# Reading a nanobody's interface with ImmR

The surface this nanobody covers combines a stretch of helix with a long run of loop, where charged side chains sit among hydrophobic ones. It belongs to ImmR, an HTH-type transcriptional regulator from Bacillota. None of these binders has been made or assayed; structures and binding effects alike are predictions.

Target sequence: MNQETIGKFIAACRKDKELTQTQLAEKLNITNRAVSKWETGKSIPDASIMLDFCKILGISVNELLSGERIAMENYQKKQKKILWNCSKKQIKPKKA

Starting nanobody: QVQLQESGGGLVQPGSSLRLSCAASGFDFNNYDMHWVRQAPGKGPEWVSSITTFSLITWYATSVKGRFSISRDNPSKTLYLQMNSLRPEDSAVYYCARKDPSVYSLGSDGLDYRGQGTQVTVSS

A model of the two together, with the target as the first chain:
């Protein structure tokens, strides 16, 4: 794990959510100084908030700890066809 | 209603380039990560590439990295895939797909809508 790489990844994910460091800190009930330390590579998020943190940023814990988005081909390659079919409710009159 | 409509496919020779487009409507496009998936005859779907809501992160399947480039234009609600140095194994129907942000899945099971696809055929 490279904390500098993780910190840059956190910053990119946060910005994609249109969140300031202060807004992210507020959602986690922590200080923005903690977020700044994560993003500059001086620490990583504590285990106690890690799931909530990942949910807010729309990433997995594995992606956080890798400092990058993980290619879908690397998660589960067995029966790709079955996984695709289970998640698809496509083109039929299923209204949003 | 959610609609995704792919276009830009065709029959080309190896080494050629194509740019695919996906027109989105019926949802707030800016709030969704977007993806390209392809399916060749007799094969399961294969993930190709993804892009985050404001394009700060893009990532690619190993088989296309360095040759394909994903992009999006949020004002026009359009997703793109620039495909360079096309190979016969890139032949497939290409689909754009939307990720359900409430699903914490690492695989394709979080993709809730796709278009009808556009055919890309690369042959000598």
């Amino acid at each position: 794990m490279n904390q500098e790489t993780i910190g840059k990844f956190i910053a990119a994910c946060r910005k994609d959510k249109e969140l300031t460091q202060t807004q992210l800190a507020e959602k986690l009930n922590i200080t923005n100084r903690a977020v700044s330390k994560w993003e500059t590579g001086k620490s990583i998020p504590d285990a106690s908030i890690m799931l909530d943190f990942c949910k807010i940023l729309g990433i997995s814990v594995n992606e956080l700890l890798s400092g990058e988005r993980i290619a879908m081909e690397n998660y589960q390659k067995k029966q790709k066809k079955i996984l695709w079919n289970c998640s698809k409710k496509q083109i039929k009159p299923k209204k949003a | 209603q959610v609609q995704l409509q792919e276009s830009g496919g065709g029959l080309v020779q190896p080494g050629s380039s194509l740019r695919l487009s996906c027109a989105a409507s019926g949802f707030d496009f800016n709030n969704y990560d977007m993806h390209w998936v392809r399916q060749a005859p007799g094969k399961g779907p294969e993930w190709v590439s993804s892009i985050t809501t404001f394009s700060l992160i893009t990532w690619y399947a190993t088989s296309v990295k360095g040759r394909f480039s994903i992009s999006r234009d949020n004002p026009s609600k359009t997703l793109y895939l620039q495909m360079n140095s096309l190979r016969p194994e890139d032949s497939a129907v290409y689909y754009c797909a939307r990720k359900d942000p409430s699903v914490y899945s690492l695989g394709s099971d979080g993709l809730d809508y796709r278009g009808q696809g556009t055919q890309v055929t690369v042959s000598s």

Numbering runs sequentially along each chain, without an antibody scheme. Residues belong to the binder unless assigned to the target.

Of the nanobody's three variable loops, CDR1 pairs Asp33 with target Arg69, CDR2 lies against the helix bearing target Asp16, and CDR3 reaches target Ser60 and Tyr75. The framework covers target Ala71, Met72 and Trp84. Each design is built from, and compared with, the best so far, called the reference.

## The CDR2 turn and CDR3

What happens if we change phenylalanine 54 to glycine in CDR2?

Result: Predicted binding is about the same, and the reference stays. The ring's packing against target Asp16 and Glu18 disappears, but the pose shifts and the backbones of Ser55 and Leu56 gain hydrogen bonds to that aspartate. Gains and losses may cancel.

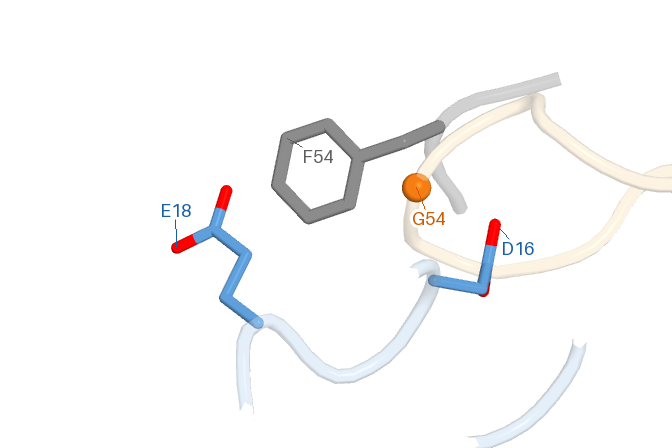
Phenylalanine 54 to glycine beside target Asp16 and Glu18, with the old side chain gray, the new orange and target residues blue. Each close-up shows one of several predicted models, with close polar atoms joined by dashes; only those that persist from model to model count as bonds in the text.

How about aspartate 109 to isoleucine, in CDR3?

Result: This is predicted to impair binding. Asp109 has no stable partner on the target, yet the variant cannot be placed reliably. The contacts do not explain why.

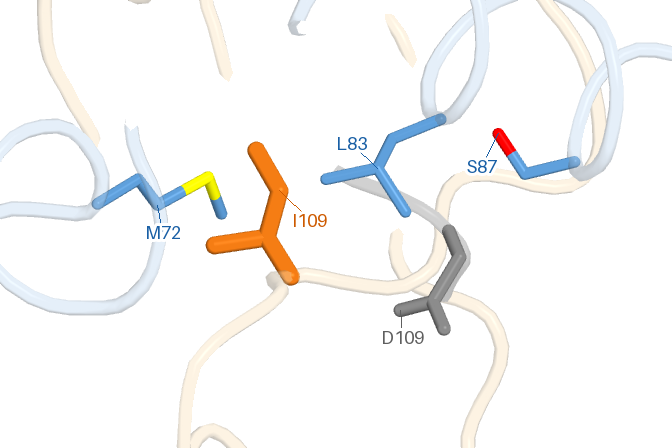
Aspartate 109 to isoleucine, overlaid on the reference pose near target Met72, Leu83 and Ser87.

What if phenylalanine 54 to glycine comes together with serine 55 to glycine?

Result: The pair is predicted to improve binding and becomes the reference. Ser55 only grazes target Asp16; in the shifted pose, the backbones of Gly54, Gly55 and Leu56 all hydrogen-bond to it. Since Gly54 alone is neutral, adding Gly55 makes the difference, perhaps by letting the turn curl around the carboxylate with less strain.

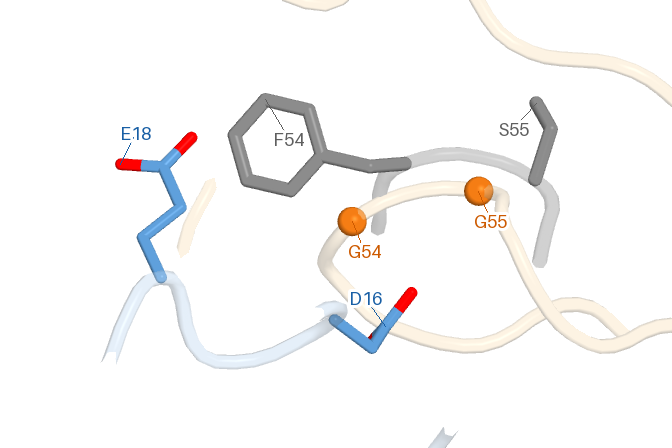
Phenylalanine 54 to glycine and serine 55 to glycine, with target Asp16 and Glu18.

What would you expect from threonine 52 to histidine, just before that turn?

Result: A large impairment of binding is predicted. Thr52 hydrogen-bonds to target Asp16, whereas the histidine design finds no convincing pose. A ring may be too bulky to stand in for the small hydroxyl group.

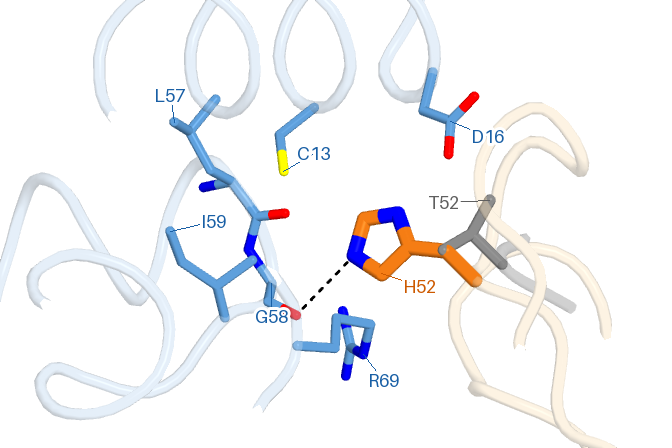
Threonine 52 to histidine among target Cys13, Asp16 and Arg69.

Back in CDR3, what does glycine 110 to alanine do?

Result: It is predicted to improve binding and is carried forward. Neither residue keeps a contact with the target, but Trp47 now packs against target Gln76, and Leu106 against target Asn62. The effect looks indirect: alanine restricts the backbone and may steady the loop.

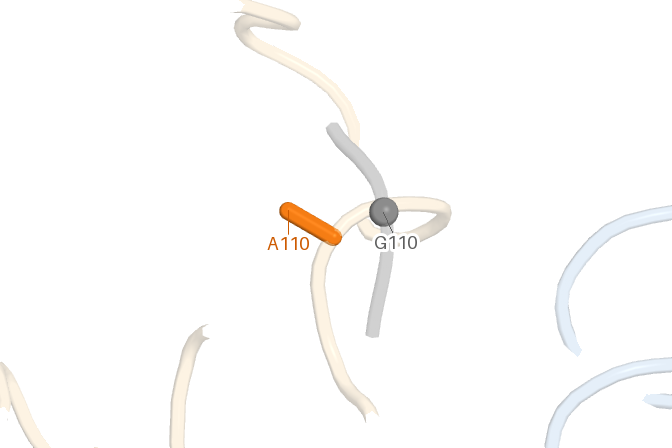
Glycine 110 to alanine, with no target residue near enough to draw.

## The flanks of the turn and the reach of CDR3

How does tryptophan 59 to asparagine fare, at the end of CDR2?

Result: The substitution is predicted to impair binding. Trp59 lies against target Arg69 and hydrogen-bonds to the backbone of target Ile70. Asparagine instead bonds to the arginine's backbone and touches target Ala71, probably a poor exchange for a broad aromatic face beside a positive charge.

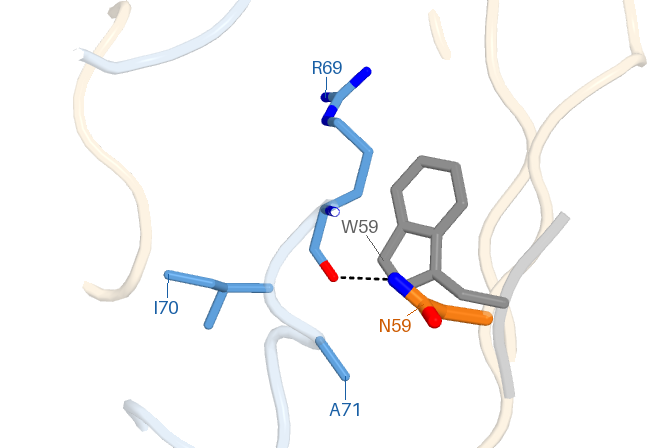
Tryptophan 59 to asparagine near target Arg69, Ile70 and Ala71.

And threonine 52 to isoleucine, another branched residue?

Result: Binding is predicted to be severely impaired, and no dependable pose emerges. Like histidine, isoleucine is larger than threonine and lacks the hydroxyl that bonds to target Asp16. Size, chemistry or both could be responsible.

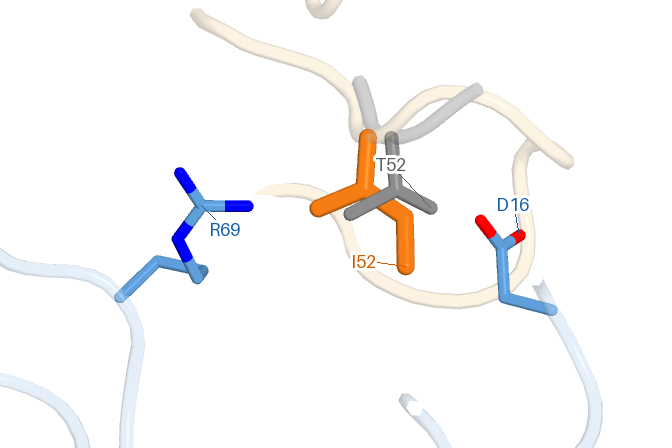
Threonine 52 to isoleucine beside target Asp16 and Arg69.

What follows from leucine 56 to serine in CDR2, plus leucine 106 to tyrosine in CDR3?

Result: Together they are predicted to impair binding greatly. As the pose shifts, Ser56 trades packing on target Lys15 and Asp16 for another hydrogen bond to the aspartate. Tyr106 keeps target Ser60 but loses target Asn62. This design alone cannot apportion the cost.

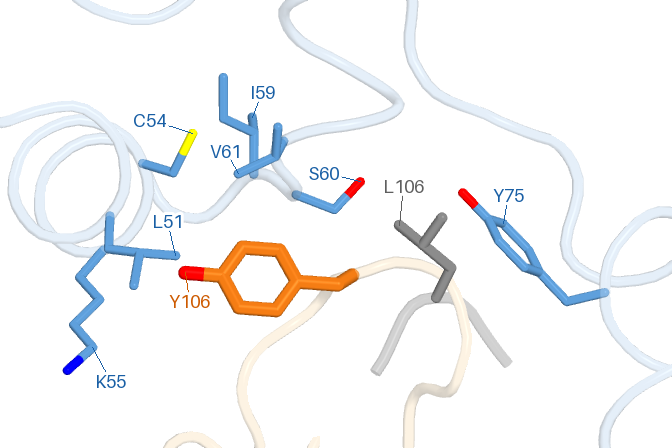
Leucine 106 to tyrosine near target Leu51, Ser60 and Tyr75.

What about one polar residue for another in CDR2, threonine 53 to asparagine?

Result: The prediction is sharply impaired binding. Threonine hydrogen-bonds to the side chain of target Asp16, while asparagine bonds to its backbone. The charged carboxylate is plausibly the more valuable partner.

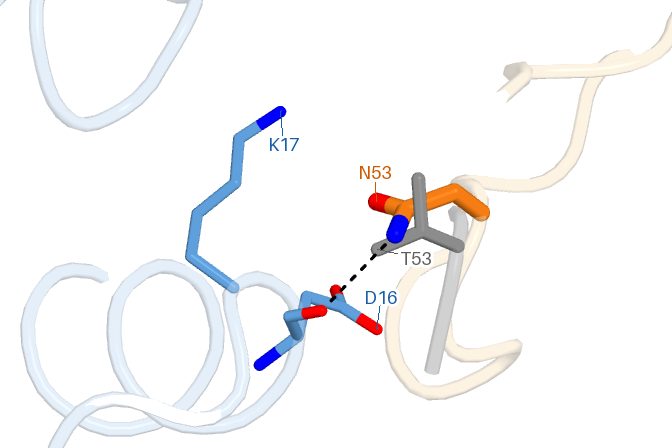
Threonine 53 to asparagine with target Asp16 and Lys17.

How does the interface respond to two positive charges, leucine 56 to lysine and, in CDR3, tyrosine 113 to arginine?

Result: This combination is predicted to impair binding heavily. Lys56 adds a salt bridge to target Glu18. Tyr113 only brushes target Ile91, whereas Arg113 engages target Trp84 and Asn85. But the pose moves, parting Thr53 from target Asp16, Ile57 from target Cys13 and Trp47 from target Ala71. Those losses may outweigh the new contacts.

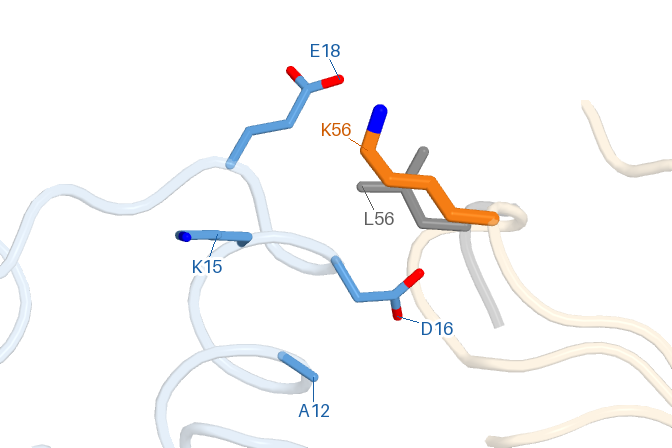
Leucine 56 to lysine beside target Lys15, Asp16 and Glu18.

What does leucine 56 to serine do by itself?

Result: It is enough to impair predicted binding greatly. Serine adds a hydrogen bond to target Asp16 but gives up target Lys15. In the altered pose, Thr53 loses its bond to the aspartate, and Lys99 approaches the like-charged target Arg69. Leucine's packing may help keep the turn seated.

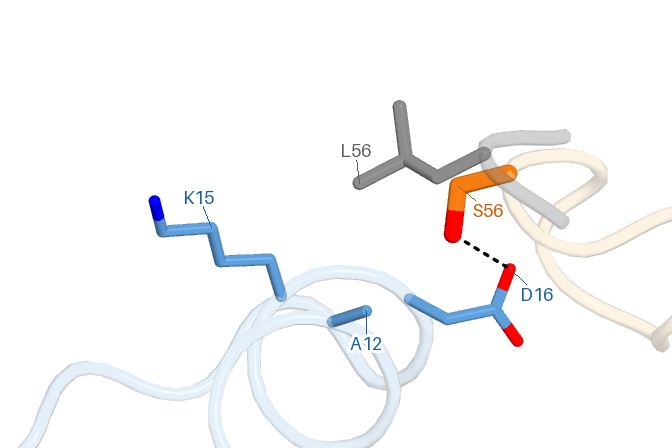
Leucine 56 to serine near target Ala12, Lys15 and Asp16.

## CDR3 and the target loop around Met72

What happens with serine 108 to leucine, in CDR3?

Result: Leucine is predicted to improve binding, giving a new reference. Ser108 scarcely reaches target Gln79, but Leu108 rests on target Met72, Asn74 and Tyr75, where methionine and tyrosine likely suit its nonpolar side chain. The binder also resettles. Pro45 meets target Tyr75, the Trp47 backbone bonds to target Asn74, and Thr62 releases target Glu73.

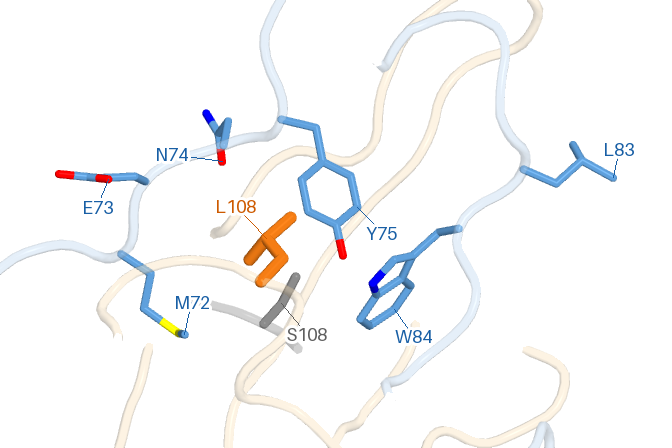
Serine 108 to leucine among target Met72, Asn74 and Tyr75.

What of two conservative substitutions, isoleucine 57 to valine in CDR2 and leucine 106 to isoleucine?

Result: They are predicted to impair binding strongly. Val57 retains target Ala12 but exchanges target Cys13 for Arg69. Ile106 retains target Ile70 and touches target Tyr75, losing leucine's packing and backbone hydrogen bond with target Glu73. Leu108 also leaves target Met72. Shape seems to matter, though either substitution could be the cause.

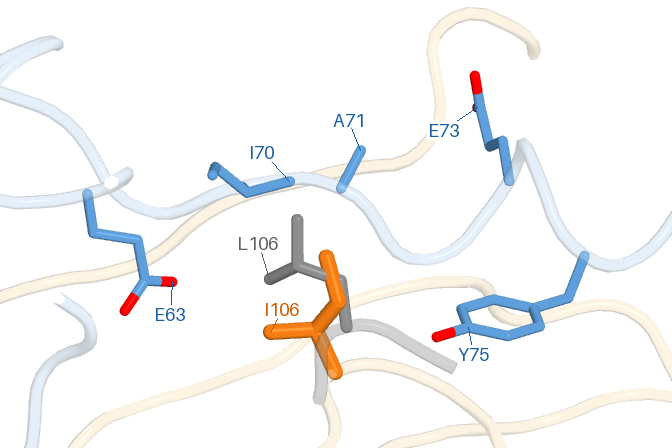
Leucine 106 to isoleucine with target Ile70, Glu73 and Tyr75.

Within CDR3, how do leucine 106 to arginine and leucine 111 to valine fare together?

Result: Predicted binding is impaired. Arg106 preserves leucine's contacts and adds a salt bridge to target Glu73. The shorter Val111 still reaches target Trp84 but no longer target Met72, and Ala97 loses its contact with that tryptophan. The charge pair may not repay the lost packing, but neither change is examined alone.

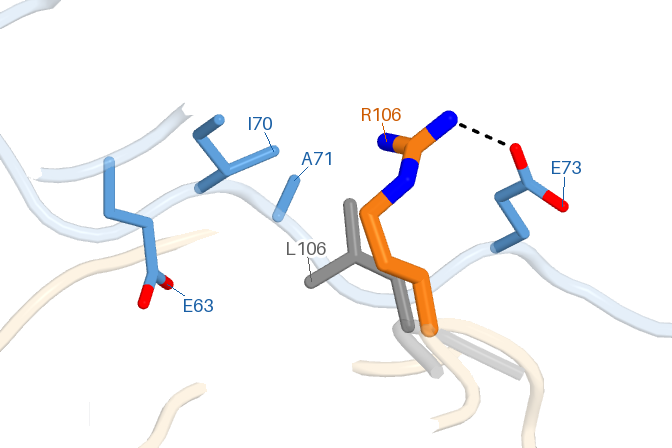
Leucine 106 to arginine near target Ile70 and Glu73.

## Around target Arg69 and Asp16

In CDR1, what comes of aspartate 33 to asparagine?

Result: It is predicted to impair binding severely. Asp33 forms a salt bridge with target Arg69, and the neutral variant has no trustworthy pose. Because the two side chains are similar in size, charge is the likely reason.

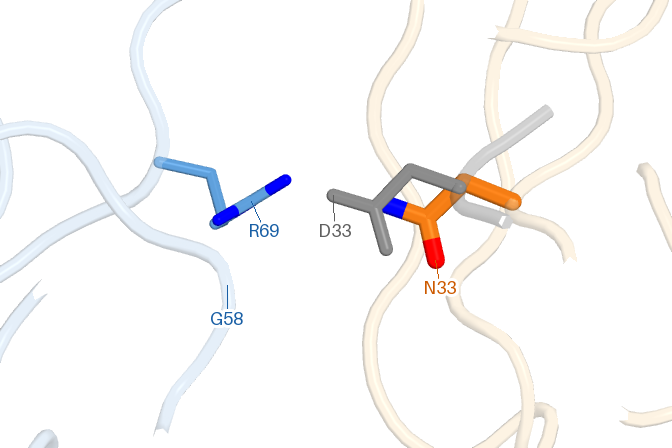
Aspartate 33 to asparagine beside target Gly58 and Arg69.

What if we now return glycine 54 to phenylalanine?

Result: In this setting, the ring is predicted to impair binding greatly. It regains its packing on target Asp16 and Glu18, but the Thr53 side chain and the Gly55 and Leu56 backbones lose their bonds to the carboxylate. An exchange that is neutral in the starting design matters here, possibly because the adjacent glycines work together.

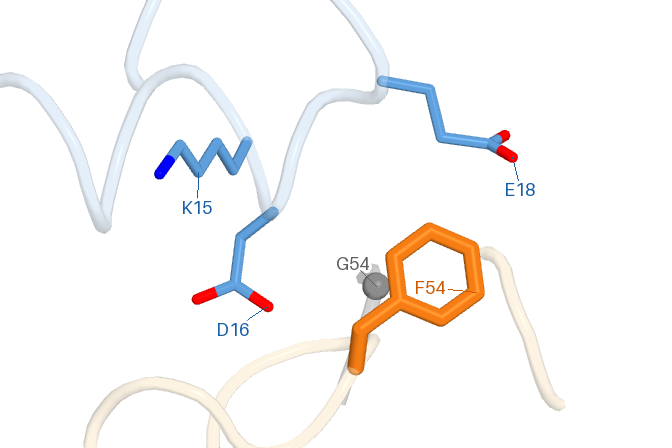
Glycine 54 to phenylalanine with target Lys15, Asp16 and Glu18.

How does isoleucine 57 to asparagine change things?

Result: The model predicts much impaired binding and cannot settle on a pose. Ile57 covers target Ala12 and Cys13, a small nonpolar patch of helix that probably offers an amide little in return for shedding water.

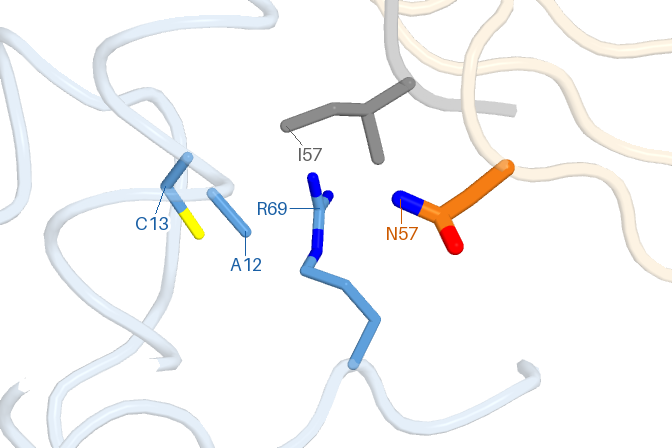
Isoleucine 57 to asparagine near target Ala12, Cys13 and Arg69.

And glycine 55 to histidine, within the turn?

Result: Histidine is predicted to impair binding. The backbone hydrogen bond to target Asp16 survives, so the contacts give no explanation. Glycine outranks serine here too, which suggests a backbone shape that a side chain makes less comfortable.

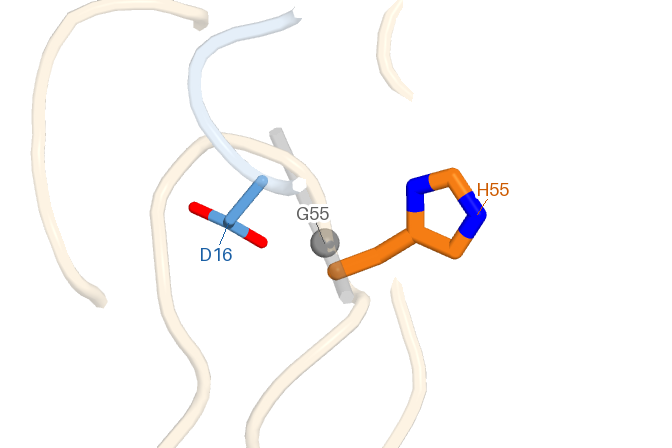
Glycine 55 to histidine beside target Asp16.

What does aspartate 33 to alanine do?

Result: This is predicted to impair binding greatly, leaving the pose uncertain. Alanine, like asparagine, cannot form the salt bridge to target Arg69, strengthening the case for a negative charge.

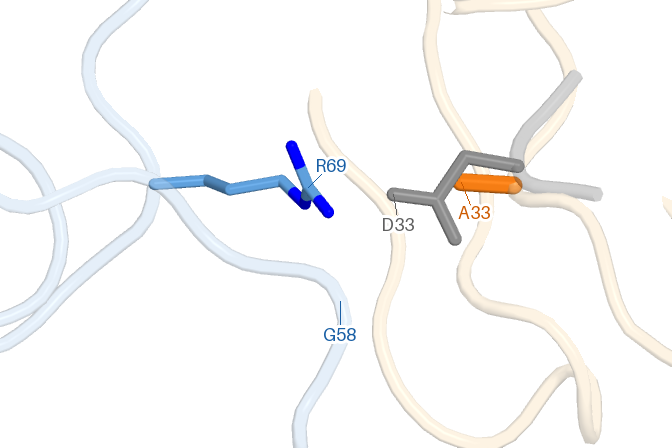
Aspartate 33 to alanine with target Gly58 and Arg69.

## The whole interface

The highest-ranked design carries phenylalanine 54 to glycine, serine 55 to glycine, serine 108 to leucine and glycine 110 to alanine. Together they are predicted to improve binding greatly over the start, with moderate confidence in the modelled interface.

Final sequence: QVQLQESGGGLVQPGSSLRLSCAASGFDFNNYDMHWVRQAPGKGPEWVSSITTGGLITWYATSVKGRFSISRDNPSKTLYLQMNSLRPEDSAVYYCARKDPSVYSLGLDALDYRGQGTQVTVSS

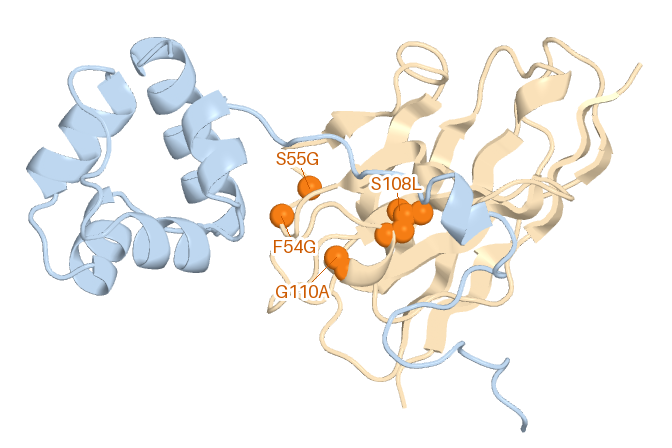
The final complex, with the target pale blue, the binder pale orange and side chains that differ from the start as orange spheres.

What does ImmR want from a binder? Around target Asp16, the predictions favor a compact hydrogen-bonding turn, with threonines at 52 and 53 and glycines at 54 and 55, followed by nonpolar Leu56 and Ile57 against the helix. At target Arg69, they favor the negative charge of Asp33 and the aromatic face of Trp59.

Along the target's loop, they favor hydrophobic cover: Leu106 on target Ile70, Trp47 and Leu108 on target Met72, and Leu111 joining the framework around target Trp84. Alanine is preferred to glycine at 110, apparently for an indirect reason.

The predictions argue against crowding the turn, neutralizing position 33 or putting small polar residues at 56, 57 or 59. They also give little reason to accept an extra salt bridge or hydrogen bond when existing contacts are lost along the way.